Student: The target is a polymerase beta nucleotidyltransferase domain-containing protein from unclassified Spirochaetota.

Target sequence: MYSDKDFQTIAEMILQIMPMVLKIYLFGSYARGDAKATSDIDIAIISPEAMDRKKKMRFIGDLLNNIGGKGFPVEFIIKSSSDFEDEKTLPTLSKAIANEGRLLWQKNR

Starting minibinder: MSLEEILEELAEGMRELAELLKERGVSPELSRRLLQKYAKQFMRVAGLEEDYEDIYEDVPFDIKEADKSIDYLIEKLRER

Co-folded model of the target and the binder:
Amino acid sequence: MYSDKDFQTIAEMILQIMPMVLKIYLFGSYARGDAKATSDIDIAIISPEAMDRKKKMRFIGDLLNNIGGKGFPVEFIIKSSSDFEDEKTLPTLSKAIANEGRLLWQKNR
Amino acid sequence: MSLEEILEELAEGMRELAELLKERGVSPELSRRLLQKYAKQFMRVAGLEEDYEDIYEDVPFDIKEADKSIDYLIEKLRER
């Protein structure tokens, strides 16, 4: 089972890889409080601007190698701020993140 | 990007992850899980996961034979 200390460590590693991000959410079973030993650590990363597919592929590879490579069972979602804001009003994953997510980090101003 | 370019990047990333997991002594079971998660998440971002979901469950992702497991996955994805 993973703790708040683990989630903060993960957030710090994300910021080292993607210093431009606006928000980092924990969501899914750990955010709801019903996680099990086999549960993934579900993380949403909110970027200031949309990324094309090649850039997303490079960031996801770096995140999984650096954070997954330390043994964390992470699952990442990368969304632009505009997509997140638009989608959270619809029956989407972004709505679930907005309603049930725990903010791990937010860029000040 | 072509399918071959995507698969080449996937294989390279998975081999790098396998080396990191070996260096850290991550258990075989967790290593298998992490390699599977890498493949699924990478291909989802590349826009292809929905077409291949069953394949990821059939690959053993054995850390002791990581190169073979990765080659097997790549061939199965290519046959799609």

Tutor: Every structure here, and every gain, loss or lack of change in binding, is computed rather than measured.

Student: Does p.Leu30Gly strengthen the binder's hold on the target?

Tutor: No, predicted binding stays about the same. Leu30, in the binder's second helix, rests against the target's loop residue Gly71. Glycine gives up that contact, which seems dispensable. The starting design remains the reference, our best so far.

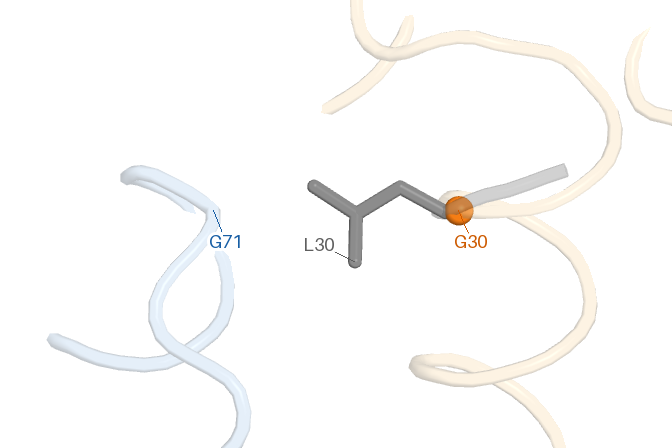
The p.Leu30Gly swap near target Gly71, with the old side chain in gray, the new in orange and target residues in blue. Only one of the repeated predictions is pictured each time, with dashes for its possible hydrogen bonds; only those that persist from model to model count as bonds in the text.

Student: Would p.Val45Ala help or hurt the interaction?

Tutor: It is predicted to help, and this candidate becomes the reference. Alanine, in the second helix, touches the same target residues as valine: Lys56, Met57 and Ile60. Binder Lys37 also gains packing against target Asp40. The smaller side chain may let the helices sit together more comfortably.

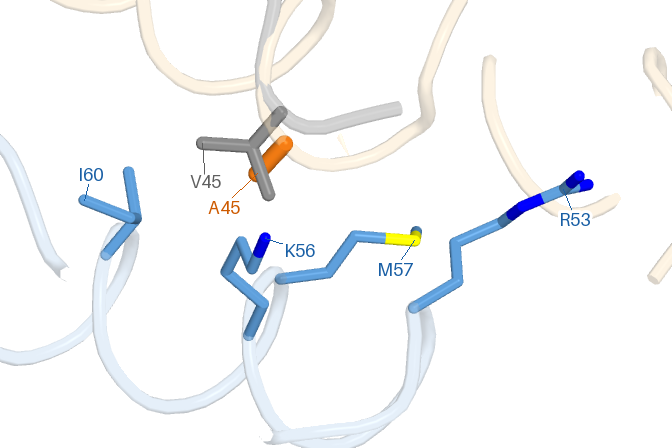
The p.Val45Ala swap with target Arg53, Lys56, Met57 and Ile60.

Student: Is binding lost with p.Leu17Phe?

Tutor: Yes, modelled binding declines. Leucine, in the first helix, touches target Asn65, while phenylalanine also reaches Leu64, Gly68 and Gly69. However, binder Glu16 loses its hydrogen bond to Asn65, and binder Tyr38 leaves target Gly61. The ring probably crowds its neighbors.

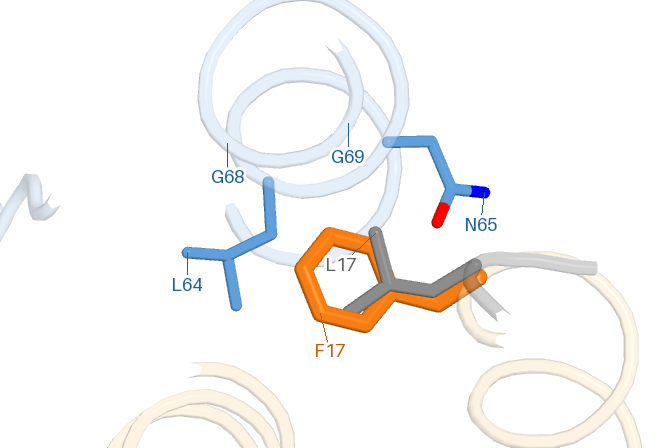
The p.Leu17Phe swap with target Leu64, Asn65, Gly68 and Gly69.

Student: Does a candidate with p.Glu16Gly, p.Arg33His and p.Tyr38Trp gain or lose affinity against the reference?

Tutor: It loses predicted affinity. Gly16 abandons target Asn65, though Trp38 picks up a hydrogen bond there. Arg33 bonds to the backbone of target Thr38 and Ser39 and forms a salt bridge with Asp40, whereas the shorter histidine keeps only a hydrogen bond to Asp40. That could be costly, but the swaps' effects cannot be separated.

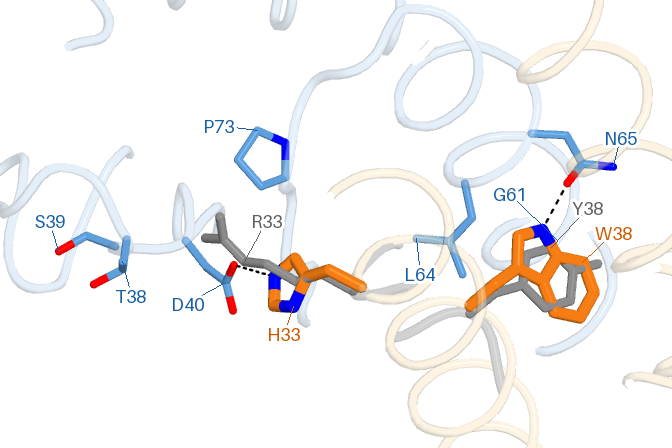
The p.Arg33His and p.Tyr38Trp swaps with target Thr38, Ser39, Asp40, Gly61, Leu64 and Asn65.

Student: Does p.Leu20Ala strengthen binding?

Tutor: No, computed binding hardly changes, so we keep the reference. Leucine, in the first helix, lies against target Asn65 and Gly69; alanine only grazes Gly69. Asn65 trades its hydrogen bond with binder Glu16 for a backbone bond with Leu17. Bulk at position 20 appears unnecessary.

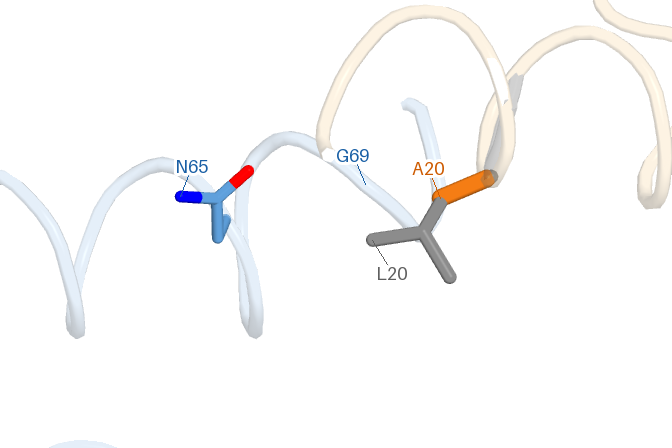
The p.Leu20Ala swap with target Asn65 and Gly69.

Student: Would p.Lys37Glu, p.Gln41Leu and p.Phe42Trp together help or hurt?

Tutor: They are predicted to hurt badly, leaving no reliable bound arrangement. In the reference, binder Lys37 pairs with the target's acidic Asp40 and Glu75, Gln41 bonds to the backbone of target Val74 and Phe76, and Phe42 touches target Met57. Glutamate could repel those acids, and leucine's side chain cannot hydrogen bond, but these are only inferences.

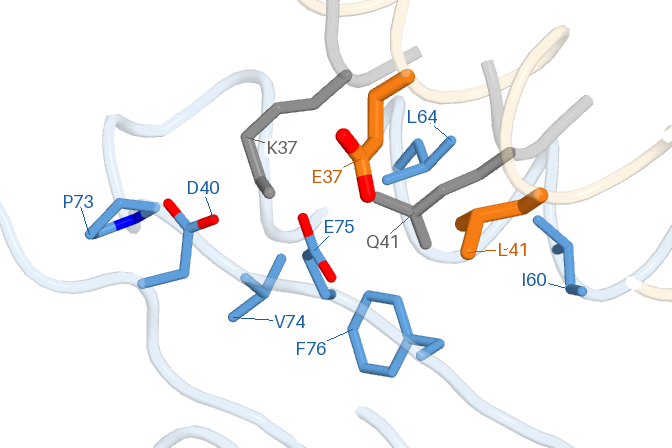
The p.Gln41Leu and p.Lys37Glu swaps with target Asp40, Val74, Glu75 and Phe76.

Student: Is binding lost with p.Leu21Asn, p.Leu34Phe and p.Tyr38Lys?

Tutor: Yes, predicted binding falls sharply, and the binder's placement is too uncertain to read new contacts. The original residues cover target Gly69, Gly71, and Gly61 with Leu64, respectively. Polar or charged replacements may suit that largely nonpolar surface poorly, though no single swap can be blamed.

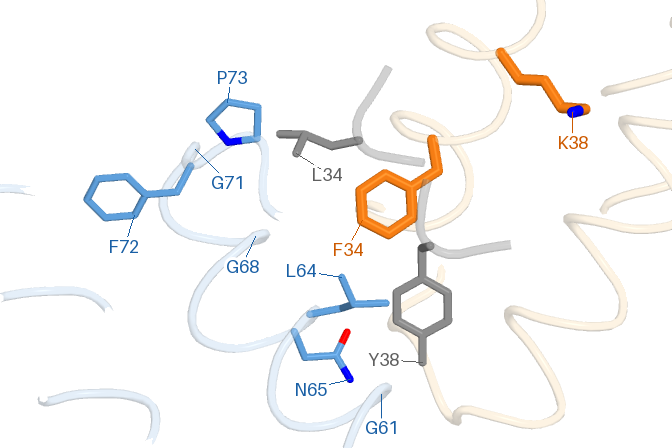
The p.Leu34Phe and p.Tyr38Lys swaps with target Gly61, Leu64 and Gly71.

Student: Explain whether p.Lys37Phe gains or loses affinity.

Tutor: It loses a great deal of predicted affinity. The ring lies against target Asp40 and Pro73 but cannot replace lysine's salt bridges to Asp40 and Glu75. This swap comes alone, so it is good evidence that a positive charge matters here, and it fits the earlier result with glutamate.

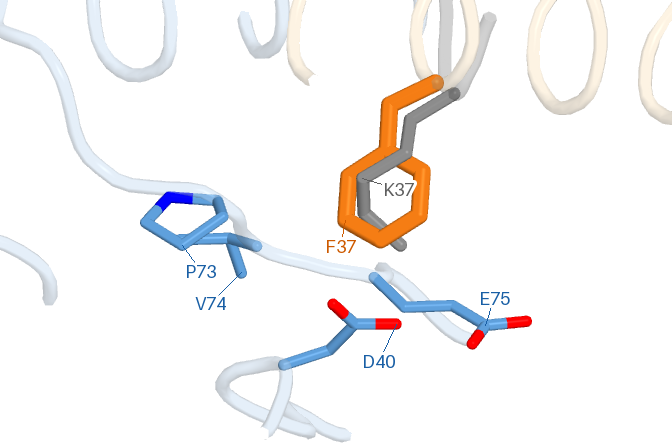
The p.Lys37Phe swap with target Asp40, Pro73, Val74 and Glu75.

Student: Do p.Leu20Lys, p.Leu21Met and p.Gln36Lys strengthen binding?

Tutor: Yes, they strengthen modelled binding, and all enter the reference. Lys20 and Met21 only brush the target helix around Gly69, and position 36 has no stable contact before or after. Elsewhere, binder Gly13 and Leu17 gain backbone hydrogen bonds with target Asn65 as Glu16 loses its bond, and binder Val26 meets target Gly71. The first helix may settle better, but the new side chains' contacts don't explain the gain.

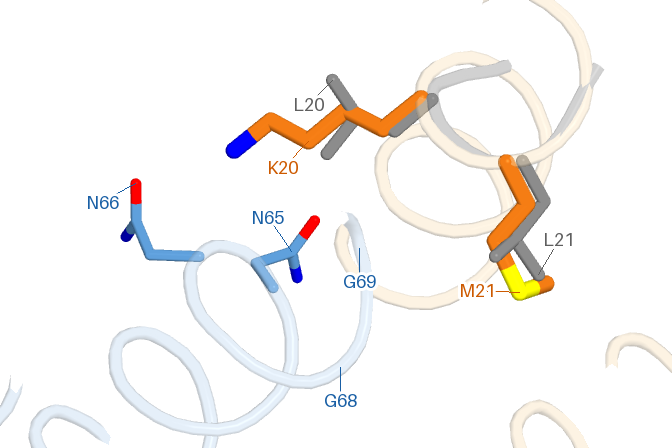
The p.Leu20Lys and p.Leu21Met swaps with target Asn65, Asn66, Gly68 and Gly69.

Student: Would p.Val26Tyr, p.Arg33Gln and p.Tyr38Met help or hurt?

Tutor: Hurt, by prediction. Tyr26, in the binder's connecting loop, leaves target Gly71 for Asn65 and Gly69. Neutral Gln33 loses arginine's links to target Thr38 and Asp40. Met38 keeps tyrosine's packing and adds target Met57, but the binder shifts, and its Met1 and Ile6 come off Met57. New salt bridges to target Arg53 and Lys54 apparently don't compensate.

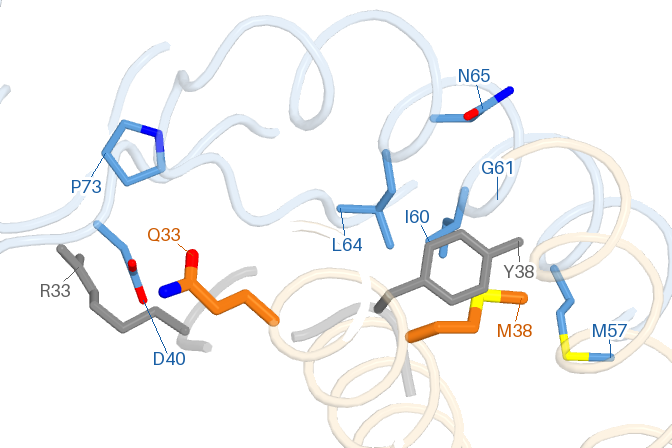
The p.Tyr38Met and p.Arg33Gln swaps with target Asp40, Met57, Gly61 and Leu64.

Student: Is binding lost with p.Lys20Arg, p.Tyr38Phe and p.Phe42Tyr?

Tutor: Yes, computed binding drops steeply. Arg20, like lysine, only skims the target. Phe38 adds target Met57 to tyrosine's contacts, and Tyr42 keeps Met57 while its hydroxyl bonds to target Arg53. Yet the binder moves, again pulling its Met1 and Ile6 off Met57. Even conservative swaps may disturb how the helices sit.

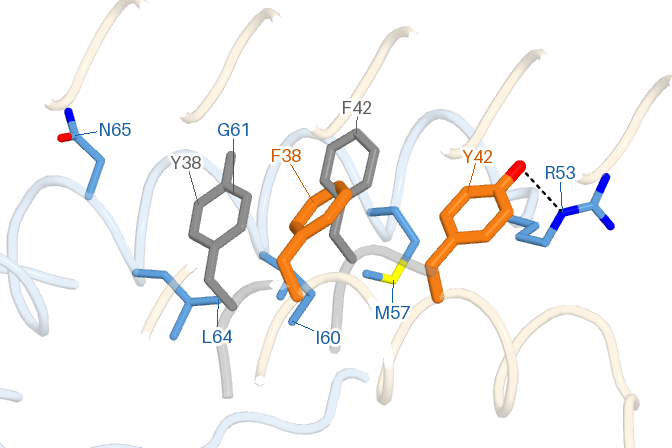
The p.Tyr38Phe and p.Phe42Tyr swaps with target Arg53, Met57, Gly61 and Leu64.

Student: Does affinity rise or fall with p.Met1Val, p.Glu16His and p.Phe42Val?

Tutor: Predicted affinity falls. Val1 leaves target Met57 and just reaches Arg53, while His16 touches target Arg58 in place of Asn65. Val42 still meets Met57, but the binder shifts and loses its backbone bonds with Asn65. Smaller side chains may cradle Met57 less well.

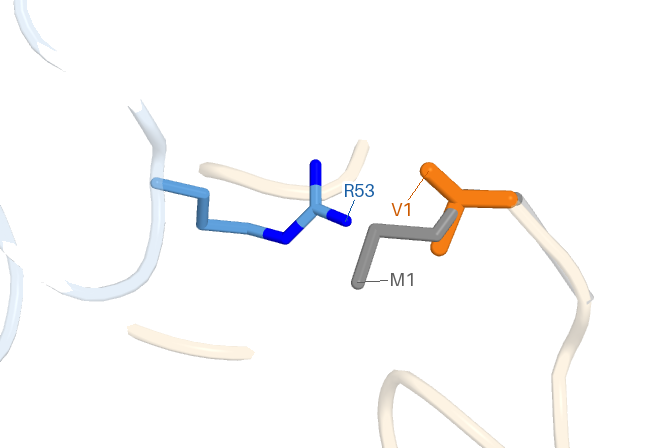
The p.Met1Val swap near target Arg53, with the old binder overlaid on the new pose.

Student: Do p.Glu16Lys, p.Arg24Asn and p.Val26Ile strengthen binding?

Tutor: Yes, predicted binding improves, making this candidate the reference. Arg24 bonds to target Lys70's backbone but puts two positive charges close together; neutral Asn24 bonds to the backbone of target Gly69 instead. Ile26 stays on target Gly71, Lys16 only grazes target Asn65, and binder Tyr38 gains a hydrogen bond to Asn65. Relieving repulsion is a plausible reason, though the credit belongs to the set.

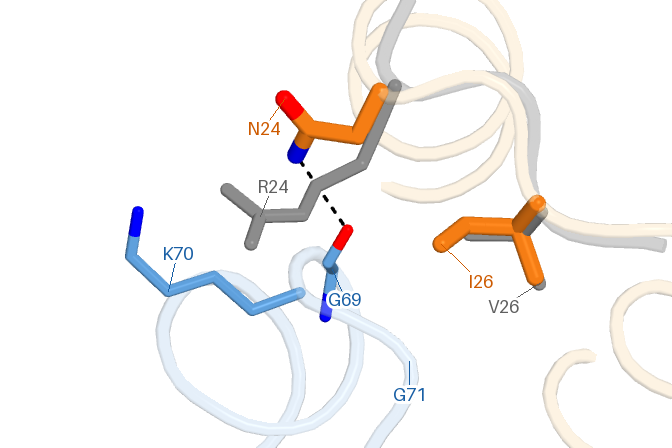
The p.Arg24Asn and p.Val26Ile swaps with target Gly69, Lys70 and Gly71.

Student: Would p.Lys20Ser, p.Tyr38Gln and p.Arg44His help or hurt?

Tutor: They hurt greatly in the prediction. Ser20 gives up packing on target Asn65. Gln38 still bonds to Asn65 and touches target Leu64, but no longer covers Gly61. His44 loses arginine's salt bridge to target Glu75. The missing ring and missing charge are both plausible causes.

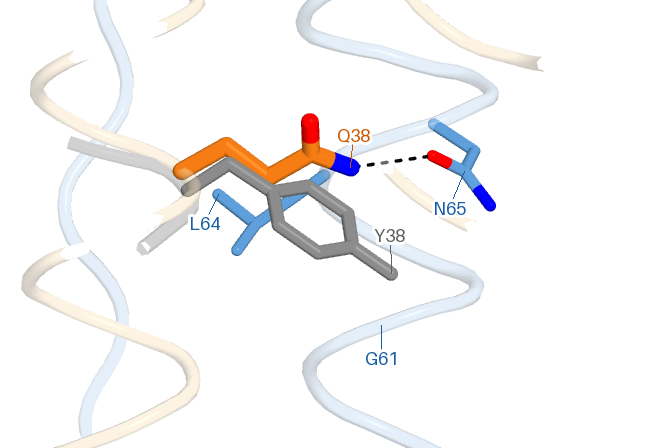
The p.Tyr38Gln swap with target Gly61, Leu64 and Asn65.

Student: Is binding lost with p.Met1Trp, p.Gln41Leu and p.Ala46Phe?

Tutor: Yes, modelled binding declines severely. Trp1 and Phe46 still touch target Met57, but binder Ile6 loses it, perhaps through crowding. Leu41 keeps glutamine's packing on target Leu64 and Glu75 without its hydrogen bonds to the backbone of Val74 and Phe76. Both candidates with Leu41 fare very poorly, which suggests those bonds matter, although neither isolates the swap.

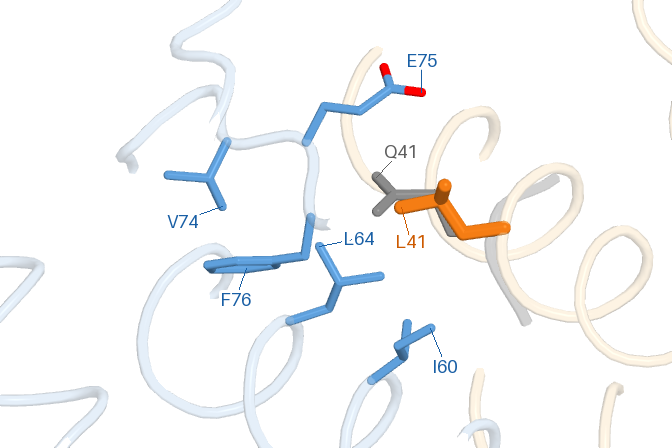
The p.Gln41Leu swap with target Leu64, Val74, Glu75 and Phe76.

Student: Explain whether p.Asn24Gly, p.Leu30His and p.Leu34Gly gain or lose affinity.

Tutor: Neither; predicted affinity is roughly conserved, and the reference stands. Gly24 drops the bond to target Gly69, Gly34 gives up target Gly68 and Gly71, and His30 only brushes target Tyr2 and Gly71. This edge of the interface seems forgiving. Since glycine cannot make Asn24's bond, the earlier gain probably doesn't depend on it.

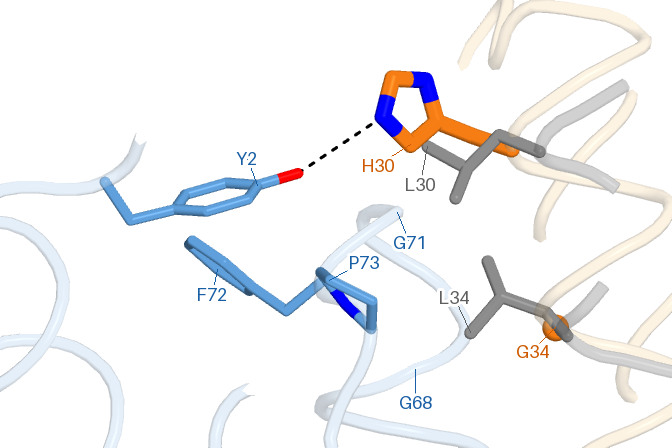
The p.Leu30His and p.Leu34Gly swaps with target Tyr2, Gly68 and Gly71.

Student: Does p.Lys20Ser alone strengthen binding?

Tutor: No, computed binding stays about the same, and the swap is not kept. Lysine lies against target Asn65, while serine just grazes Asn65 and Gly69. So the large loss when it accompanies p.Tyr38Gln and p.Arg44His probably comes from one or both of those.

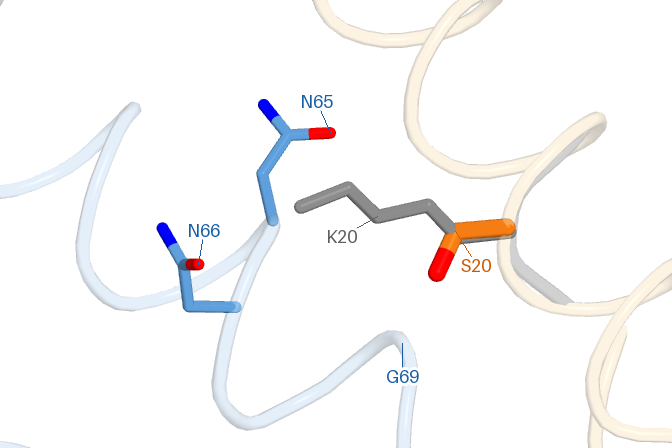
The p.Lys20Ser swap with target Asn65, Asn66 and Gly69.

Student: Which design comes out best?

Tutor: The one carrying p.Glu16Lys, p.Leu20Lys, p.Leu21Met, p.Arg24Asn, p.Val26Ile, p.Gln36Lys and p.Val45Ala. It is predicted to bind far better than the start, with a confidently modelled interface.

Final sequence: MSLEEILEELAEGMRKLAEKMKENGISPELSRRLLKKYAKQFMRAAGLEEDYEDIYEDVPFDIKEADKSIDYLIEKLRER

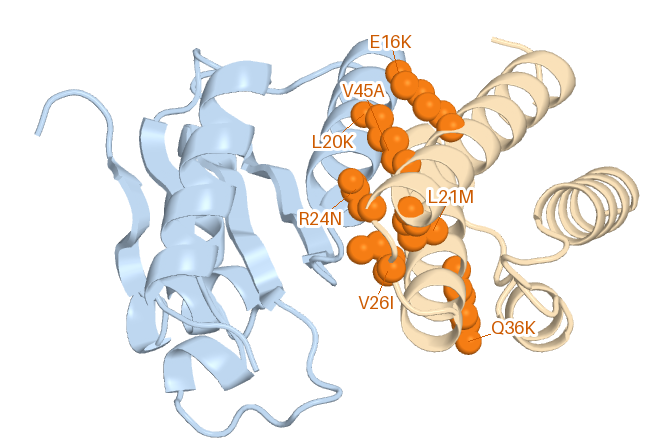
The final complex, with the target pale blue, the binder pale orange and side chains that differ from the start as orange spheres.

Student: What does this target want from a binder?

Tutor: The predictions favor an interface carried by the binder's second helix. Single swaps give the clearest support, for positive Lys37 between target Asp40 and Glu75 and for small Ala45 against target Lys56, Met57 and Ile60.

Grouped swaps suggest keeping binder Arg33 and Arg44 for those same acids, Gln41 for hydrogen bonds to the target strand's backbone, and Tyr38 over target Gly61 and Leu64. They also favor nonpolar Met1, Phe42 and Ala46 around target Met57, and perhaps a neutral residue at binder position 24, near target Lys70. Binder positions 20 and 30, and probably 34, tolerate small side chains.

The predictions argue against removing the positive charges facing the target's acids, putting a bulky ring at binder position 17, or adding contacts at the cost of shifting the binder's Met1 and Ile6 off target Met57.